# Nanobody variants against the acyl carrier protein MmaB

Target, MmaB from Mycobacterium marinum: MADPVRQRILLAVCDVLYIDETDLIDGDATDLRDLGLDSVRFVLLMKRLGVDRESELPSRLAENLSIEGWVSELSQSELESPT

Starting nanobody, numbered sequentially along the chain: QVQLQESGGGLVQAGGSLRLSCAASGRTFMFYAMGWYRQAPGKEREFVATIMWLGSADYADSVKGRFTISRDNAKNTVYLQMNSLKPEDTAVYYCAALDLSLVRGSLRRESAYDYWGQGTQVTVSS

Structure prediction before any mutation:
Amino acid sequence: MADPVRQRILLAVCDVLYIDETDLIDGDATDLRDLGLDSVRFVLLMKRLGVDRESELPSRLAENLSIEGWVSELSQSELESPT
Amino acid sequence: QVQLQESGGGLVQAGGSLRLSCAASGRTFMFYAMGWYRQAPGKEREFVATIMWLGSADYADSVKGRFTISRDNAKNTVYLQMNSLKPEDTAVYYCAALDLSLVRGSLRRESAYDYWGQGTQVTVSS
Repeated sequence: MADPVRQRILLAVCDVLYIDETDLIDGDATDLRDLGLDSVRFVLLMKRLGVDRESELPSRLAENLSIEGWVSELSQSELESPT
Repeated sequence: QVQLQESGGGLVQAGGSLRLSCAASGRTFMFYAMGWYRQAPGKEREFVATIMWLGSADYADSVKGRFTISRDNAKNTVYLQMNSLKPEDTAVYYCAALDLSLVRGSLRRESAYDYWGQGTQVTVSS
């Protein structure tokens, strides 16, 4: 069963970086900087993921620039929304 | 809104070193490109260096190899380490910031930056 938070992060990352899941050579631990993440793309991802740029969350996400790091942080912050 | 405060300027002999600091007040420092500019008397303000939160720095050719820009995001501070100083480096040095959501065109142009410090004087004697 797919983790909805993971799926949301994966979709946003693939869309903003112009990659697909097969580009994640280390799976969810892949360093997104190796896939083209830069400061401008990070800002776009925060907007896409609905992360409040005035919160502490962007700084925490910056400490581990990977899908698995972002899943950990955003699952705890309750990024998930009912549909 | 970001407020910028430079420090670390002064008088130094040619061949010496100085480290400038720029303290940023305000939120979300990581969302800004930070830069250094300088203006010598009777000259236009010129680009020195710029740095984004993720990775790369860019330098004017005249300072490349002698100056290093860095940033400490935990302290909301950007630094300019200036080595092998020359009399032609004498200028008022300004810190500048640009919100990365507003980037259009070159970060080398001073018109790209929305926020400026008051400047700090660097004087290099021969």

All structures and binding outcomes here are computed predictions, with no experimental measurements behind them.

## M to G at position 52

Problem: Which is predicted to bind more tightly, the starting baseline or a variant with M to G at position 52, in the binder's CDR2 loop?

Solution: The baseline, so M52 stays. Methionine rests against S39 in a target helix, whereas the glycine variant cannot be placed on the target with confidence. Glycine removes the side chain and frees the backbone, which this version of the loop may tolerate poorly.

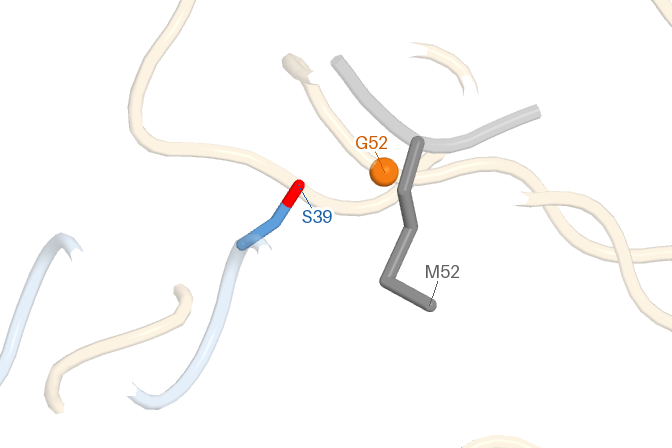
M to G at position 52, with the old side chain in gray, the new residue in orange and target S39 in blue. Here and below, any dashes link polar atoms that lie close in one sampled model; the text goes by what most predictions agree on, which may be fewer bonds.

## W to P at position 53

Problem: Which direction does predicted binding move with W to P at position 53, also in CDR2?

Solution: Upward, and P53 enters the baseline. Tryptophan lies against target F42 and A62, while proline meets S39 instead. Binder L54 now reaches F42, and binder T28 and M30 pick up target R53 and S59, respectively, although binder L100 loses S39. Proline's small, rigid ring may steady the loop and leave room for its leucine neighbor.

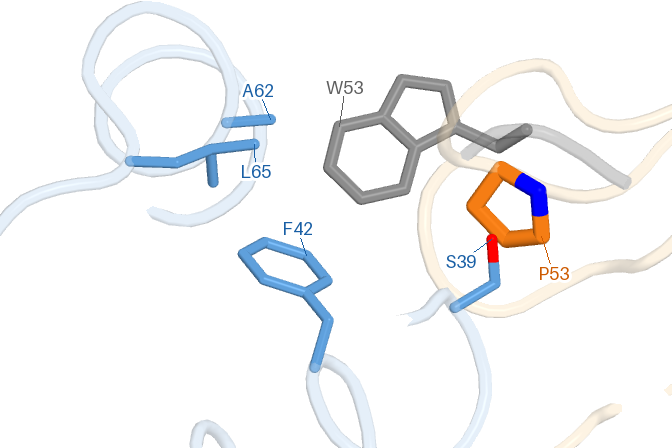
W to P at position 53, with target S39, F42, A62 and L65.

## L to N at position 54

Problem: Is predicted binding gained or reduced with L to N at position 54, in CDR2?

Solution: Sharply reduced, and L54 stays. Leucine fits against target D38, S39 and F42, with a backbone hydrogen bond to S39. The asparagine variant has no reliable modelled arrangement. Its polar amide is probably a poor substitute for hydrocarbon beside the F42 ring.

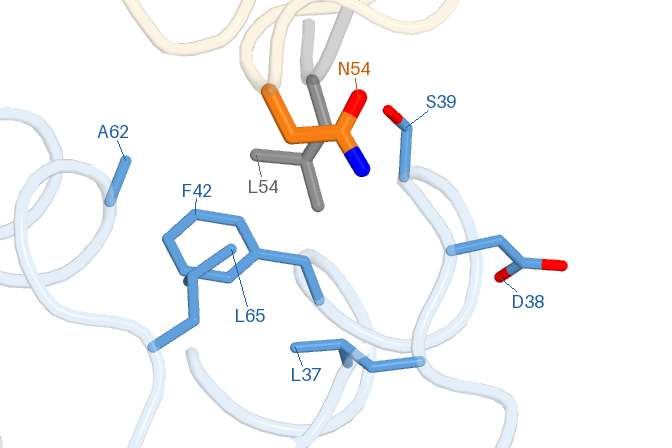
L to N at position 54, with target L37, D38, S39, F42 and L65.

## M to L at position 30

Problem: Compare the baseline with a variant carrying M to L at position 30, in CDR1. Which is expected to bind more tightly?

Solution: Neither; they look equivalent, and M30 is kept. Both hydrophobic side chains touch target F42 and P58, with leucine trading S59 for A62. Binder R27 gains a hydrogen bond to the target E54 backbone and binder L100 meets target S39 and V40, while binder S101 leaves target K47. These shifts may roughly cancel.

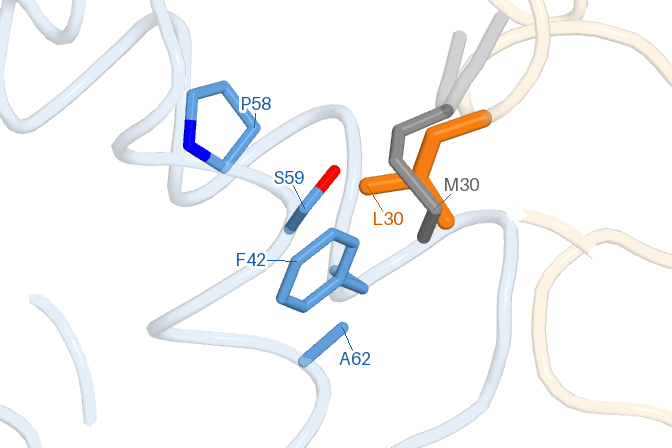
M to L at position 30, with target F42, P58, S59 and A62.

## F to V at position 31

Problem: Which way does modelled binding move with F to V at position 31, in CDR1?

Solution: Nowhere; it stays about flat, and F31 remains. The ring spans target V43, M46, R53 and P58, while the smaller valine reaches only R53. Binder L100 gains target S39, and binder S101 loses target K47. The contacts do not explain why giving up so much packing costs so little.

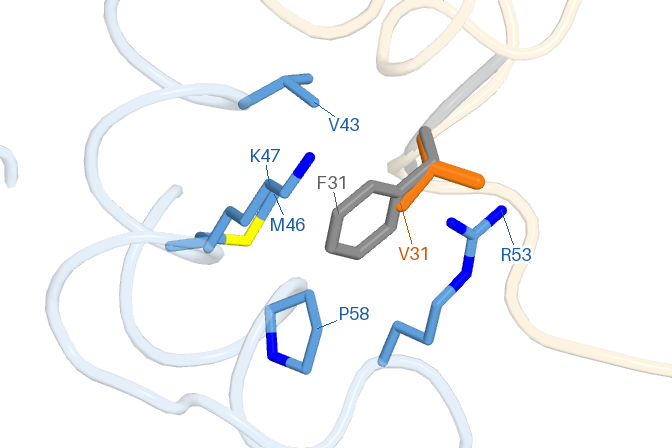
F to V at position 31, with target V43, M46, R53 and P58.

## F to H at position 31

Problem: Is computed binding gained or reduced with F to H at position 31?

Solution: Neither; it is essentially unchanged, so the baseline keeps F31. Histidine holds on to target M46 and R53 but lets go of V43 and P58, and binder S101 again loses target K47. A flat, more polar ring may do part of phenylalanine's job, though valine's result suggests that this baseline does not require a ring.

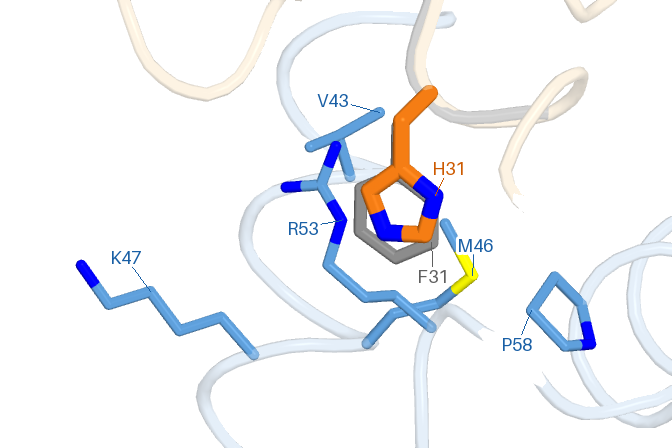
F to H at position 31, with target V43, M46, R53 and P58.

## L to V at position 54

Problem: Set L to V at position 54 against the baseline. Which has the tighter predicted binding?

Solution: The baseline, by a wide margin, so L54 stays. Leucine's fit against target D38, S39 and F42 gives way to a complex too uncertain to interpret. Valine is also hydrophobic, but it is shorter and branches closer to the backbone, so reach and shape seem to matter here.

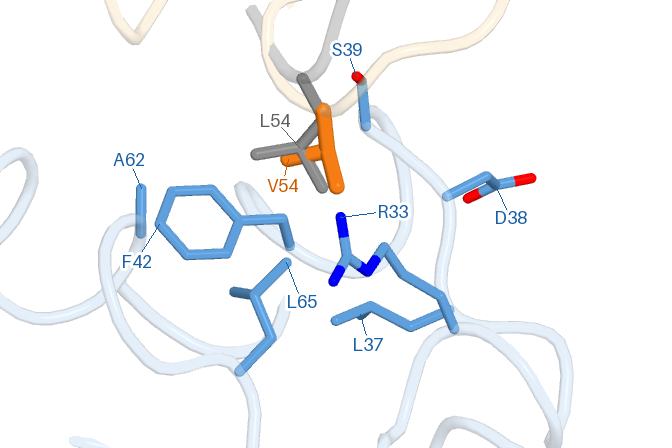
L to V at position 54, with target L37, D38, S39, F42 and L65.

## T to S at position 28

Problem: Which direction does predicted binding take with T to S at position 28, in CDR1?

Solution: Upward, and S28 is carried forward alongside P53. Threonine simply leans on target R53, whereas serine forms hydrogen bonds with both that arginine's backbone and its side chain. Threonine and serine each carry a hydroxyl, so shedding the methyl group may let it turn toward these partners.

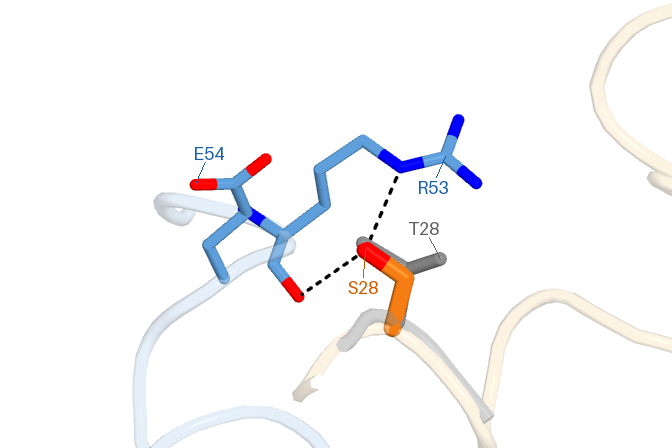
T to S at position 28, with target R53 and E54.

## L to Q at position 54

Problem: Is modelled binding gained or reduced with L to Q at position 54?

Solution: Greatly reduced, and L54 is retained. In this baseline, leucine touches target L65 as well as D38, S39 and F42, and keeps its backbone hydrogen bond to S39. The glutamine variant finds no dependable placement. Glutamine has the length that valine lacks, but its polar tip probably suits F42 and L65 poorly.

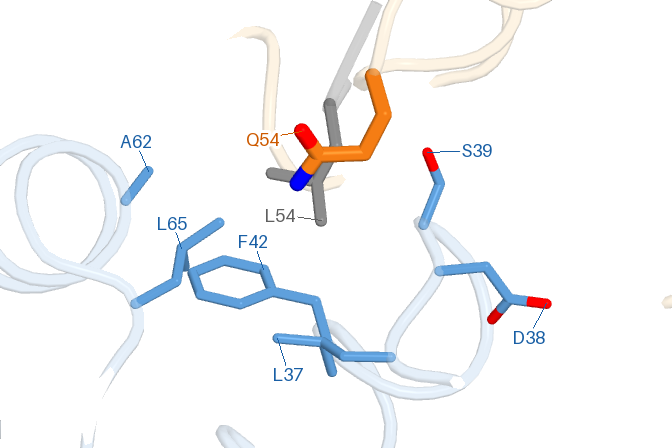
L to Q at position 54, with target D38, S39, F42 and L65.

## F to K at position 31

Problem: Which is expected to hold the target more tightly, the baseline or the variant with F to K at position 31?

Solution: The baseline, by far, and it keeps F31. Phenylalanine covers target V43, M46, R53 and P58, while lysine leaves the binding geometry unresolved. A positive charge is plausibly unwelcome among nonpolar side chains and next to a positively charged arginine.

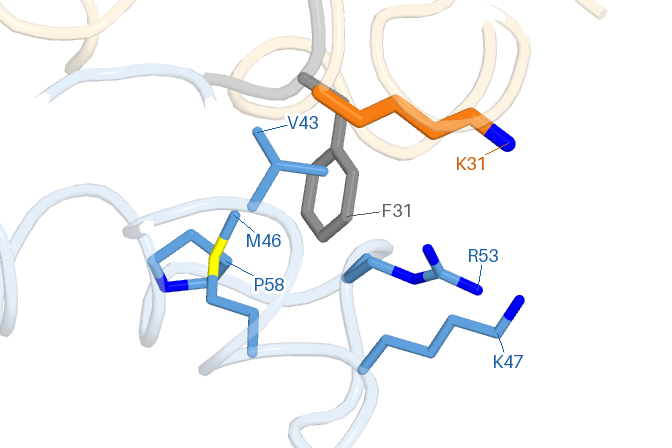
F to K at position 31, with target V43, M46, K47, R53 and P58.

## M to L at position 30, with S28 present

Problem: Now that the binder carries S28, which way does computed binding move with M to L at position 30?

Solution: Downward, so M30 stays. Leucine keeps methionine's contacts with target F42, P58 and S59 and adds A62, so the contacts offer no clear reason for the drop. The same replacement is neutral alongside binder T28, which suggests that its effect depends on the rest of CDR1.

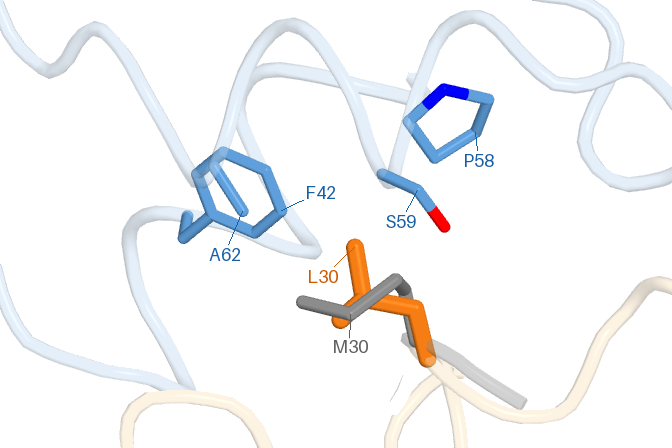
M to L at position 30, with target F42, P58, S59 and A62.

## S to A at position 101

Problem: Is predicted binding gained or reduced with S to A at position 101, in CDR3?

Solution: Neither; it is about the same, and S101 remains. Serine touches target K47 and forms a hydrogen bond with target R53. Alanine lacks the hydroxyl and makes a backbone hydrogen bond with K47 instead. One bond may compensate for the other while the side chain stays small.

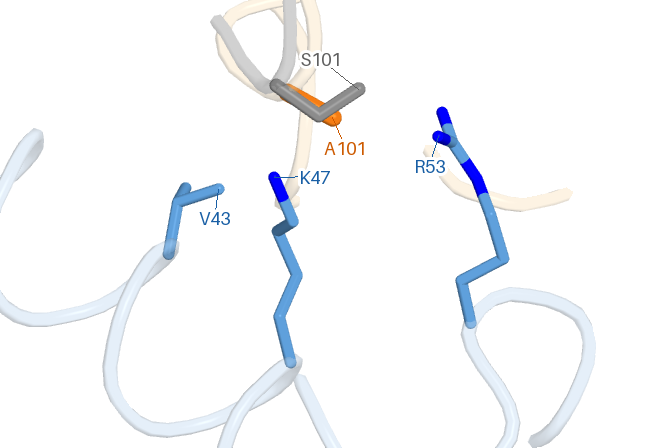
S to A at position 101, with target V43, K47 and R53.

## M to G at position 52, with S28 and P53 present

Problem: Compare M to G at position 52 with the present baseline. Which is predicted to bind more tightly?

Solution: The variant, and G52 joins the baseline. Glycine only grazes target S39, where methionine rests against it, but binder L54 gains target L37 and binder L100 gains S39. Removing bulk may let these leucines settle closer. The same replacement hurts in the starting design; neighboring P53 could explain the reversal by restraining the loop, though S28 also differs.

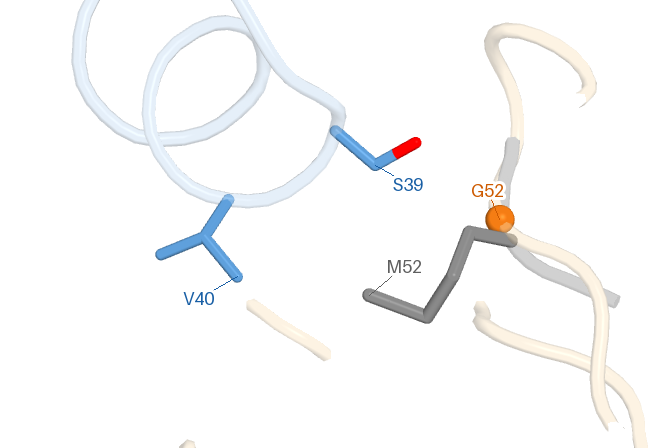
M to G at position 52, with target S39 and V40.

## S to M at position 101

Problem: Which direction does modelled binding move with S to M at position 101?

Solution: Downward, and S101 is kept. Methionine still touches target K47 and adds V43, but gives up the hydrogen bond to target R53. Alanine loses that bond without a penalty, so methionine's greater bulk is the likelier cause.

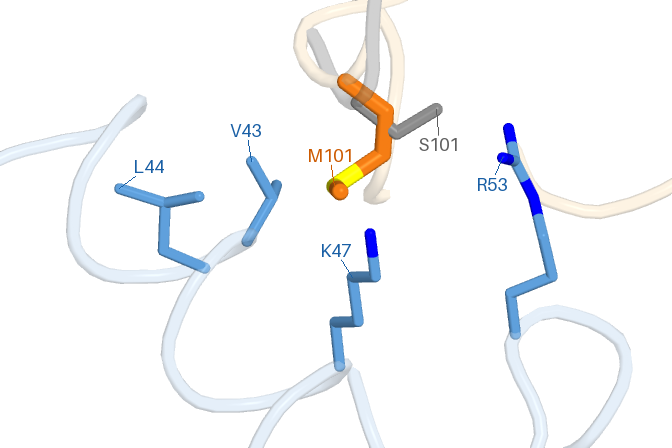
S to M at position 101, with target V43, L44, K47 and R53.

## F to L at position 31

Problem: Is computed binding gained or reduced with F to L at position 31?

Solution: Strongly reduced, so F31 stays. Leucine retains target V43 and R53 but loses M46 and P58, and binder S101 slips off target K47. Lost packing alone cannot explain this, since valine loses more with little effect. The baseline has since acquired S28 and G52, and may now depend more on the ring.

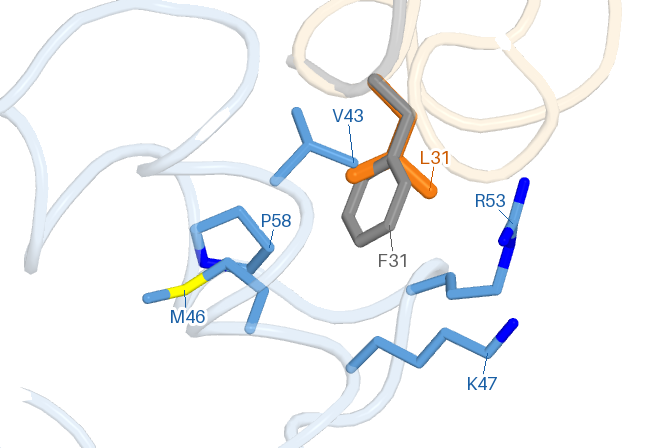
F to L at position 31, with target V43, M46, R53 and P58.

## S to T at position 28

Problem: Between the baseline and the variant with S to T at position 28, which has the tighter predicted binding?

Solution: The baseline, which keeps S28. Threonine still lies against target R53 but forms neither of serine's hydrogen bonds to it. Serine is thus preferred with either M52 or G52 in the binder, supporting the idea that those bonds matter.

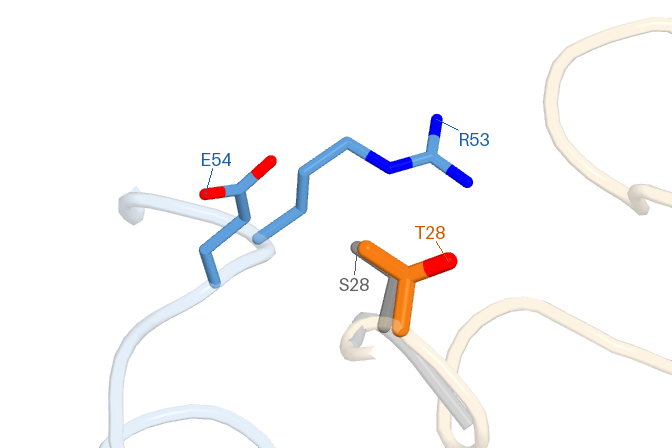
S to T at position 28, with target R53 and E54.

## P to F at position 53

Problem: Which way is binding expected to move with P to F at position 53?

Solution: Steeply downward, so P53 remains. In place of proline's packing against target S39, phenylalanine makes a backbone hydrogen bond there and touches target A62. Farther away, binder S28 loses its packing and side-chain hydrogen bond with target R53, and binder S101 loses target K47. A large ring here may shift the whole nanobody, consistent with tryptophan also trailing proline.

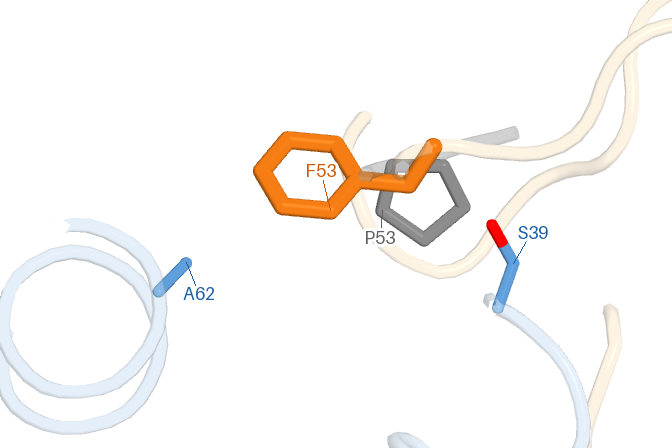
P to F at position 53, with target S39 and A62.

## S to W at position 101

Problem: Is predicted binding gained or reduced with S to W at position 101?

Solution: Heavily reduced, and S101 stays. Tryptophan spreads over target M46, K47 and R53, swapping serine's hydrogen bond to R53 for a backbone one with K47, and binder F31 gains target F42. However, binder S28 loses all contact with target R53, and binder R27 comes close to that like-charged residue. The extra packing apparently cannot repay this disruption.

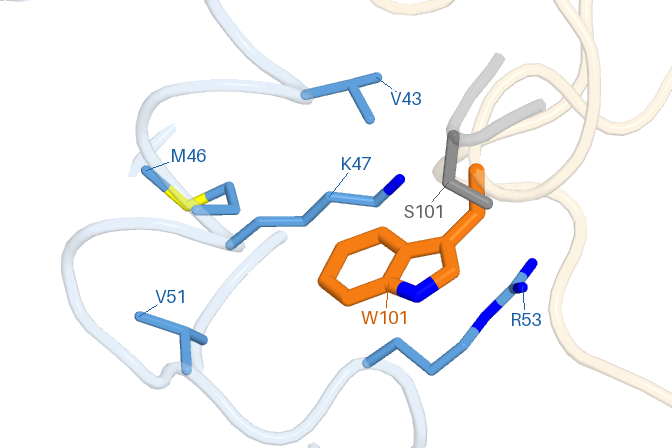
S to W at position 101, with target V43, M46, K47 and R53.

## The resulting design

The best design overall combines T to S at position 28, M to G at position 52 and W to P at position 53. It is predicted to bind far better than the start, with moderate confidence in the modelled interface.

Its sequence: QVQLQESGGGLVQAGGSLRLSCAASGRSFMFYAMGWYRQAPGKEREFVATIGPLGSADYADSVKGRFTISRDNAKNTVYLQMNSLKPEDTAVYYCAALDLSLVRGSLRRESAYDYWGQGTQVTVSS

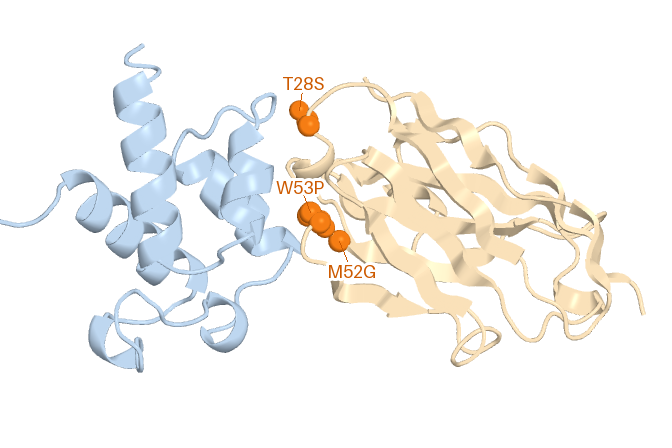
The whole final complex, with the target in pale blue, the binder in pale orange and side chains that differ from the start as orange spheres.

## What MmaB wants from a binder

In CDR2, the predictions favor leucine at position 54, lying against target L37, D38, S39, F42 and L65 with a backbone hydrogen bond to S39. Shorter or polar replacements fare much worse. They also favor compact proline over large aromatic rings at binder position 53, and glycine at 52 once P53 and S28 are present.

In CDR1, they favor serine at position 28 for its hydrogen bonds to target R53, and methionine at 30 against target P58 and S59. Phenylalanine is the safest choice at 31, covering target V43, M46, R53 and P58. Valine and histidine are tolerated in an earlier baseline, but lysine and leucine are costly in later ones.

In CDR3, binder D99 forms a salt bridge with target R53 and binder L100 touches target S39 and V43, though no variant tests either. Position 101 does best with a small residue, serine or alanine. The predictions argue against bulk there, especially when it disturbs the polar contacts around target R53.